A phenylalanine in a surface loop is the most distinctive residue of this site on the yeast cell wall synthesis Kre9/Knh1-like N-terminal domain-containing protein from Aspergillus. The binder is a nanobody. Every structure and every shift in binding described here comes from computation, not experiment.

Target sequence: MRFTLACLAALASSAAAYMVNAPMTGDQVPIQAGTIITWSAVDTDQPTFDLWLVNMRHFEPYARQIGQGINRDAQTYRVQGVSGVPPNTGYQFNFVRHGADANEAKERPLAQSGDFTVYGEGTV

Starting nanobody: EVQLVESGGGLVQPGRSLTLSCAASGFTSSDKPMGWYRQAPGKQRELVAAIFDGFTEYADSVKGRFTISRDNAKNSIYLQMNSLRPEDTALYYCAAREDFGLEKYWGQGTQVTVSS

Backbone model:
């Protein structure tokens, strides 16, 4: 019999925080055409968050707010129409406290997706 | 303590080549973003080239002429600058940062002057 408290501890992983379930590391994300972010959260997480697209693997870290005031309990969000993103690997969606600036969004996210690739329209 | 030491700058004629070197210490070798900036008098410092985890970036003004590379055994990056032009004249800085930090570490800079 599996120990259910261990499963709850894994779900609560370090105190029951936001966990971004998609995109996963290695995904190819059509960020202009659209992609869906999924996450889990608990009642003690902040009820809203801002969404930032970041790439910490660029030497000048990329950071752009692409959504704000997203409802924790919705557990999905569709990102579409984001243009001008340089094609690269190493992108992540960062969930950030509502009202954070770009430095906080890069350094102290509430949660991060896996790192994914944004590919360019009309480029290889 | 993180240190970055540049070398290889100098005075060269247009059309010639130089190689800049930057030796790093205090970092785990290949897993950190590293790159070259330059600053000409009266201009803002600009990223020239960067390398991280096999990915390279170049400013448009240097694509096809400059090549960044690294040697993990020596904890060093290099900038091969071919077909140099007077507008490449600048103070060139080696720079690095941590994967998840915003703090940049800078070298002292090495001067490149391209002049007849």
């Amino acid at each position: 019999m599996r120990f259910t408290l261990a499963c709850l501890a894994a779900l609560a992983s370090s105190a029951a925080a936001y966990m971004v379930n998609a995109p996963m590391t290695g995904d190819q994300v059509p960020i202009q055409a659209g992609t869906i972010i999924t996450w889990s959260a608990v009642d003690t997480d902040q009820p809203t968050f801002d969404l930032w697209l970041v790439n910490m693997r660029h030497f000048e870290p990329y950071a752009r707010q692409i959504g704000q005031g997203i409802n924790r309990d919705a557990q999905t969000y569709r990102v579409q129409g984001v243009s001008g993103v340089p094609p690269n690997t190493g992108y992540q969606f960062n969930f950030v406290r509502h009202g954070a600036d770009a430095n906080e969004a890069k350094e102290r996210p509430l949660a991060q997706s896996g790192d994914f690739t944004v590919y360019g329209e009309g480029t290889v | 303590e993180v240190q970055l030491v540049e070398s290889g700058g100098g005075l060269v004629q247009p059309g010639r080549s130089l190689t800049l070197s930057c030796a790093a210490s205090g970092f785990t070798s290949s897993d950190k973003p590293m790159g070259w900036y330059r600053q000409a008098p009266g201009k803002q410092r600009e990223l020239v080239a960067a390398i991280f985890d096999g990915f390279t970036e170049y400013a448009d003004s240097v694509k096809g002429r400059f090549t960044i590379s690294r040697d993990n055994a020596k904890n060093s990056i290099y900038l091969q600058m071919n077909s140099l032009r007077p507008e490449d004249t600048a103070l060139y800085y080696c720079a690095a940062r941590e994967d998840f930090g915003l703090e940049k570490y800078w070298g002292q800079g090495t001067q490149v002057t391209v002049s007849s």

Numbering runs sequentially along each chain, with no antibody scheme. The phenylalanine is target F59, initially surrounded by binder P33, Y37, L47, A50, A95 and K104. Binder R97 hydrogen bonds to the backbone of the same loop, while binder L102 reaches target helix residues N103, K106 and E107. Each step mutates the best nanobody so far, called the template.

## Step 1: Position 35

The first mutation is G to T at position 35, where a CDR1 glycine grazes target F59. The variant scores below the template, which stays. The model cannot place it reliably; threonine may crowd the space that F59 occupies.

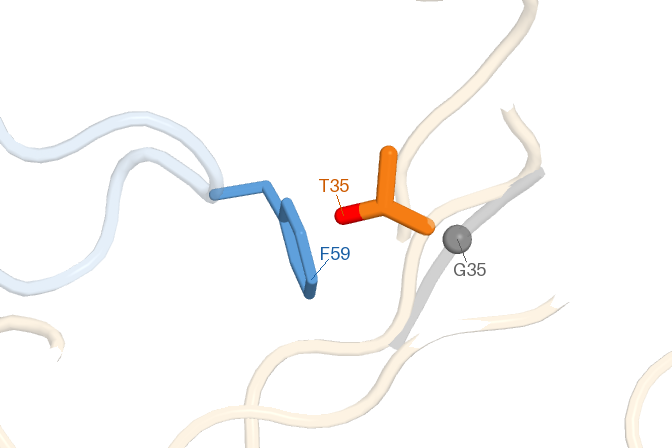
G to T at position 35 beside target F59, laid onto the template's pose, with the old side chain gray, the new one orange and target residues blue. Each close-up shows one of several predicted models, with close polar atoms joined by dashes; the text goes by what most predictions agree on, which may be fewer bonds.

## Step 2: Positions 52, 99 and 100

This step combines F to V at position 52, D to G at position 99 and F to I at position 100. F52 in CDR2 rests against target R57, and the two CDR3 residues skim target M56. Predicted affinity is about level, so the template stays.

The pose shifts, with V52 meeting target R57, H58 and F59, and I100 meeting target M56, K106 and E107. Losses may offset these gains: binder F55 leaves target N88, and binder R97 loses its bond to the M56 backbone.

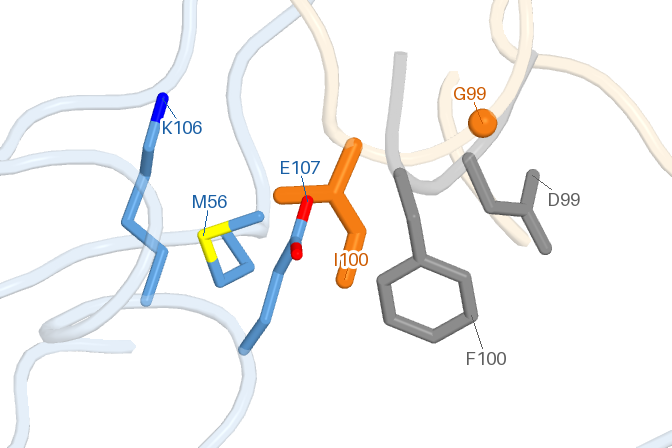
F to I at position 100 and D to G at position 99 near target M56, K106 and E107, with the old binder laid onto the new pose.

## Step 3: Positions 32, 101 and 102

Next come K to P at position 32, G to S at position 101 and L to V at position 102. K32 in CDR1 has no lasting contact; in CDR3, G101 brushes target M56 and L102 lies against target P61, N103, K106 and E107. Predicted affinity rises, making this the template.

V102 keeps K106 and E107 and hydrogen bonds to E107 through its backbone, while binder E57 gains a hydrogen bond to target H58. S101 makes only glancing contact and P32 no steady one. Shorter valine may let the backbone approach the helix, though no mutation is isolated.

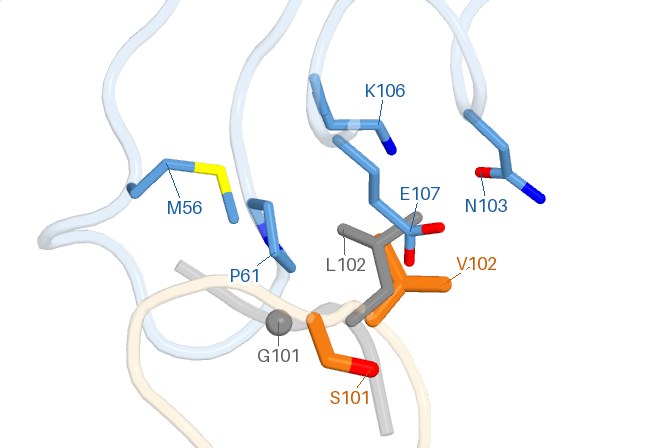
L to V at position 102 and G to S at position 101, with target M56, P61, N103, K106 and E107.

## Step 4: Alanine at 102

V to A at position 102 trims the side chain lying against target K106 and E107. The mutation is computed to be unfavorable and is dropped. No dependable pose emerges, but alanine probably covers too little of the helix.

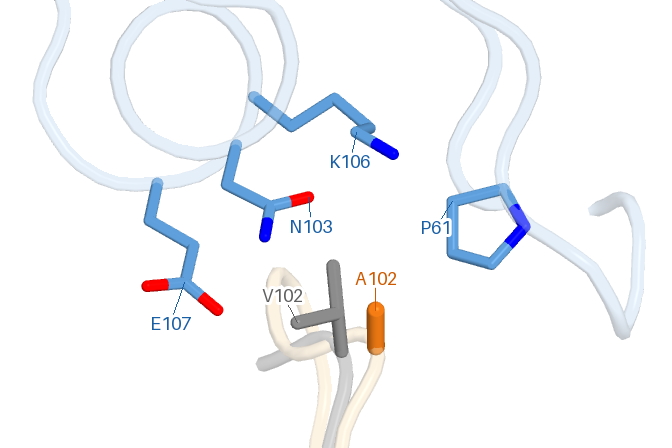
V to A at position 102 on the template's pose, near target P61, N103, K106 and E107.

## Step 5: Arginine at 102

V to R at position 102 puts a long, positive side chain where valine meets target K106 and E107. This variant scores far below the template. Its placement is uncertain; bulk and repulsion from K106 may outweigh any attraction to E107.

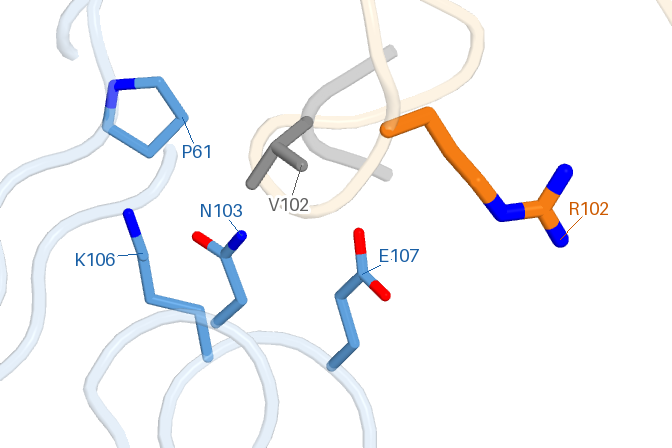
V to R at position 102 on the template's pose, near target P61, N103, K106 and E107.

## Step 6: Valine at 52

F to V at position 52 now comes alone, replacing a ring that contacts target M56 and R57. By the model, the variant is more likely to bind, and it becomes the template.

V52 touches target R57 and F59, although the binder's D53 salt bridge to R57 and E57 hydrogen bond to H58 disappear. A compact, branched side chain seems to fit better beside F59, a benefit that the accompanying mutations may have masked in step 2.

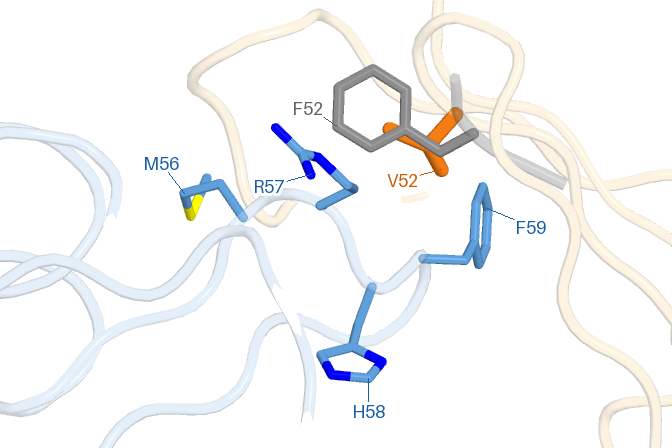
F to V at position 52, with target M56, R57, H58 and F59.

## Step 7: Positions 95, 97 and 104

CDR3 receives A to E at position 95, R to V at position 97 and K to L at position 104. All three original residues contact target F59; R97 also touches target P61 and bonds to the backbone of M56, H58 and F59. Predicted affinity falls steeply, and the template stays.

The model finds no trustworthy arrangement. Valine cannot supply arginine's hydrogen bonds, and glutamate may bury a charge beside F59, so either could be responsible.

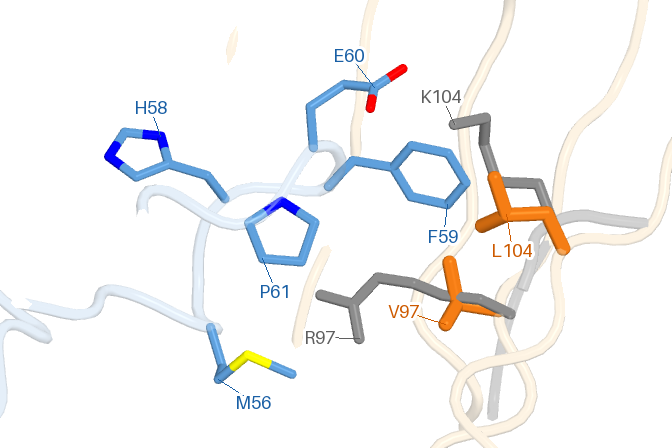
R to V at position 97 and K to L at position 104 on the template's pose, with target M56, H58, F59, E60 and P61.

## Step 8: Positions 95, 96 and 97

Here the mutations are A to Y at position 95, A to Y at position 96 and R to Q at position 97. A95 contacts target F59, A96 grazes it, and R97 holds the loop's backbone. The combination is computed to be strongly unfavorable. Without a reliable pose, crowding by the tyrosines and glutamine's shorter reach are only plausible explanations.

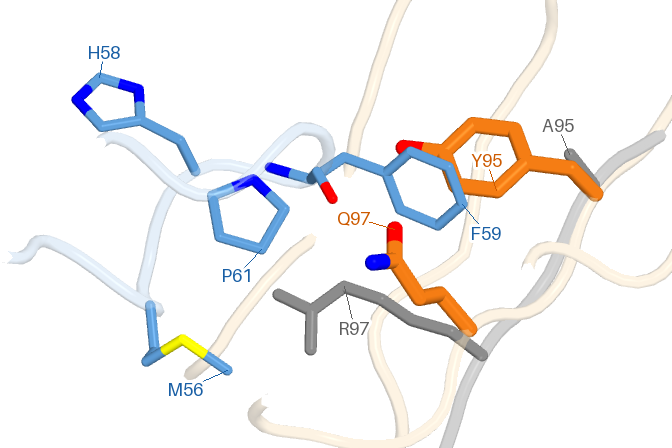
R to Q at position 97 and A to Y at position 95 on the template's pose, with target M56, H58, F59 and P61.

## Step 9: Phenylalanine at 97

R to F at position 97 changes only the arginine that bonds to the backbone of target M56, H58 and F59. The variant scores far below the template. Its contacts are uncertain, but the result isolates R97: a phenyl ring cannot donate hydrogen bonds to backbone carbonyls, which likely explains the loss.

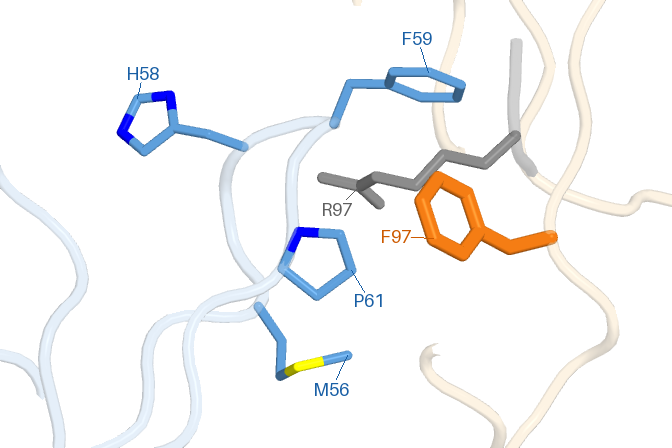
R to F at position 97, with target M56, H58, F59 and P61.

## Step 10: Positions 97, 101 and 103

R to L at position 97 joins S to M at position 101 and E to K at position 103. In the template, R97 grips the target loop, S101 hydrogen bonds to target E107, and binder E103 skims E107. The model makes this variant much less likely to bind and cannot settle its position. Given step 9, losing R97 is the leading suspect.

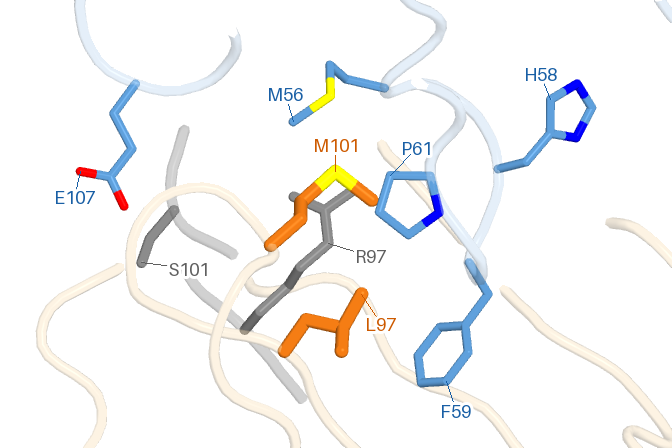
R to L at position 97 and S to M at position 101, with target M56, H58, F59, P61 and E107.

## Step 11: Lysine at 100

F to K at position 100 replaces a ring that only brushes target M56 and E107. The mutation is computed to be favorable and enters the template. Lysine touches the same residues just as lightly, so contacts do not explain the gain. Its charge may suit an exposed spot near acidic E107.

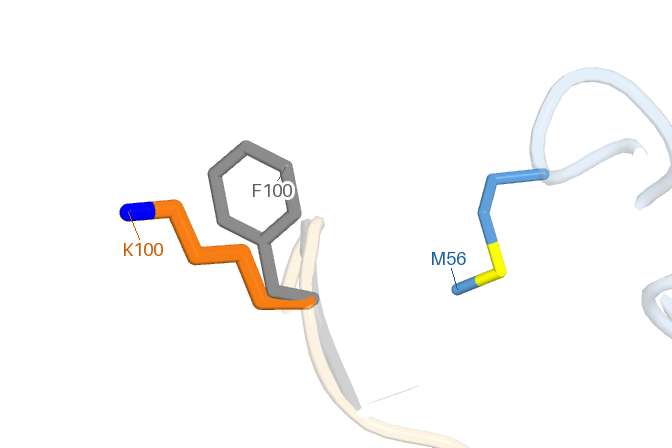
F to K at position 100 beside target M56.

## Step 12: Positions 34, 101 and 103

This step makes M to H at position 34, S to N at position 101 and E to R at position 103. M34 in CDR1 grazes target F59, S101 bonds to target E107, and E103 lightly touches E107. The variant scores about even with the template and is not kept.

H34 and R103 remain marginal, and N101 loses the hydrogen bond. These positions appear tolerant, unless opposing effects cancel.

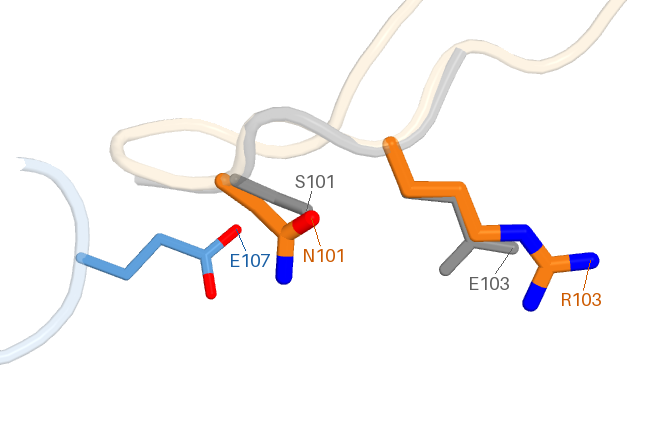
S to N at position 101 and E to R at position 103 beside target E107.

## Step 13: Positions 33, 57 and 102

The mutations are P to T at position 33, E to K at position 57 and V to I at position 102. Binder P33 flanks target F59, binder E57 bonds to its backbone, and V102 sits against target N103, K106 and E107. Predicted affinity falls sharply, leaving the template in place.

No convincing pose results. The charge reversal could break the backbone bond, but losing proline or enlarging valine could also contribute.

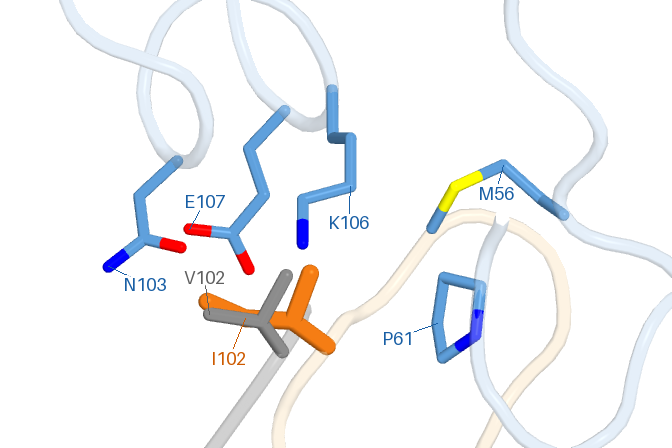
V to I at position 102, with target M56, P61, N103, K106 and E107.

## Step 14: Leucine at 104

K to L at position 104 removes a charge from a residue touching target F59. The mutation is computed to be roughly neutral, and lysine stays. Leucine keeps the contact, though binder R97 no longer rests against F59. A hydrocarbon surface seems sufficient here, which points to the other mutations in step 7.

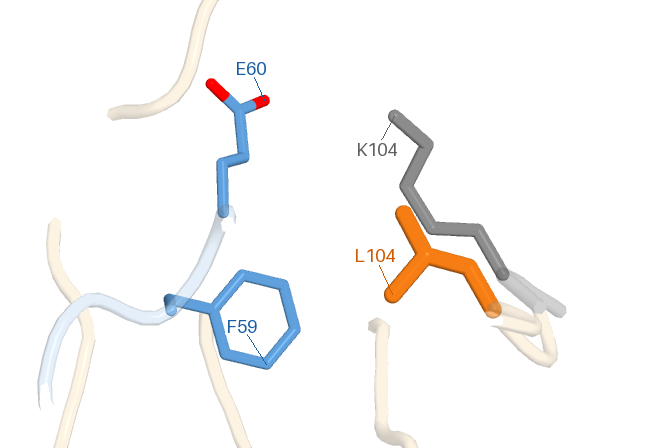
K to L at position 104, with target F59 and E60.

## Step 15: Glutamate at 101

S to E at position 101 replaces the hydroxyl bonded to target E107. Predicted affinity hardly moves, so serine remains. Glutamate loses the bond and only skims target M56 and E107. As in step 12, this bond seems dispensable, perhaps because water can replace it.

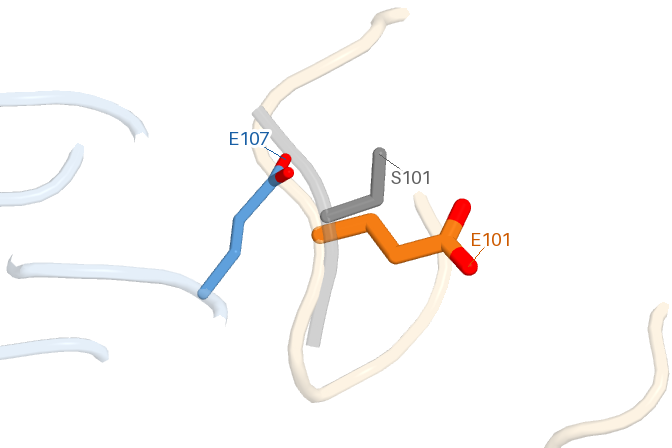
S to E at position 101 beside target E107.

## Step 16: Leucine at 52

V to L at position 52 lengthens the side chain against target R57 and F59. The variant scores below the template and is set aside. Leucine keeps R57 but loses F59, while binder E57 gains contact and a hydrogen bond with target H58. Phenylalanine also missed F59, suggesting that valine's fit there matters more than the H58 bond.

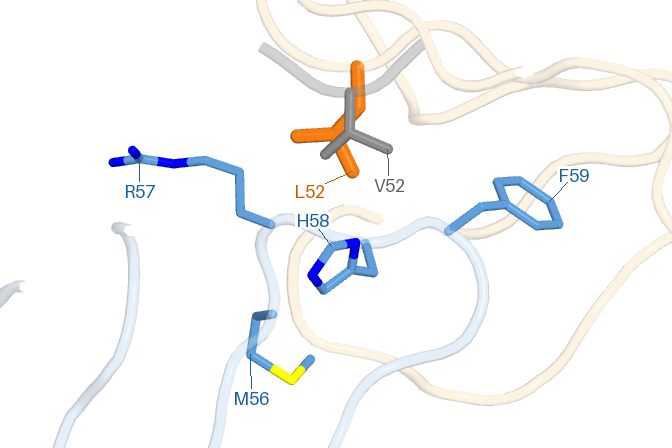
V to L at position 52, with target M56, R57, H58 and F59.

## Step 17: Aspartate at 102

V to D at position 102 places an acid where valine meets target N103, K106 and E107. Binding is far less likely, by the model, and valine stays.

Aspartate touches target P61 and forms a salt bridge with K106. However, valine's fit against the helix is gone, as are the hydrogen bonds from binder positions 101 and 102 to E107. The salt bridge apparently cannot compensate.

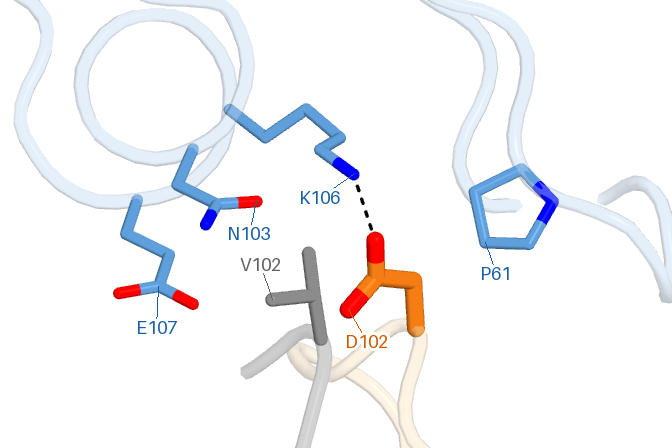
V to D at position 102, with target P61, N103, K106 and E107.

## Step 18: Phenylalanine at 99

D to F at position 99 replaces an acid that scarcely reaches target M56. Predicted affinity rises, and the mutation joins the template. The ring settles against M56, and binder D53 regains its salt bridge with target R57. Aromatic rings pair well with methionine, a likely source of the gain.

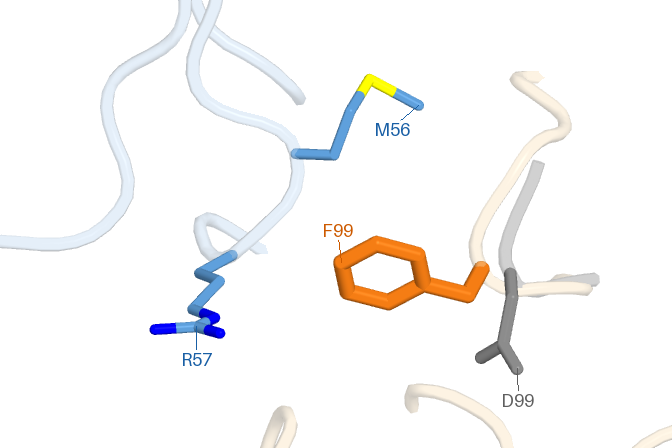
D to F at position 99, with target M56 and R57.

## The resulting design

The best design is the template after step 18, carrying P32, V52, F99, K100, S101 and V102. It scores far above the starting nanobody, with moderate confidence in its predicted interface.

Final sequence: EVQLVESGGGLVQPGRSLTLSCAASGFTSSDPPMGWYRQAPGKQRELVAAIVDGFTEYADSVKGRFTISRDNAKNSIYLQMNSLRPEDTALYYCAAREFKSVEKYWGQGTQVTVSS

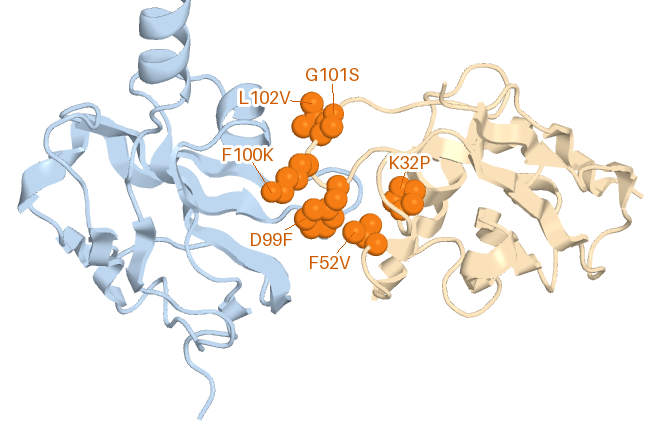
The whole final complex, with the target pale blue, the binder pale orange and side chains that differ from the start as orange spheres.

## What this target wants

The predictions favor a snug, largely nonpolar pocket around target F59, formed by binder P33, Y37, L47, A50, V52, A95 and K104. Glycine is preferred to threonine at 35, valine to phenylalanine or leucine at 52, and lysine or leucine serves at 104. Binder R97 anchors the loop's backbone alongside E57, while Y37 and D53 pair with target E60 and R57, respectively.

Beyond the pocket, the model favors an aromatic ring at 99 against target M56 and valine at 102 against the helix. Lysine is preferred to phenylalanine at 100, and 101 tolerates other polar residues. The predictions argue against replacing R97, crowding the F59 pocket, or putting a tiny or charged side chain at 102, even one that gains a salt bridge.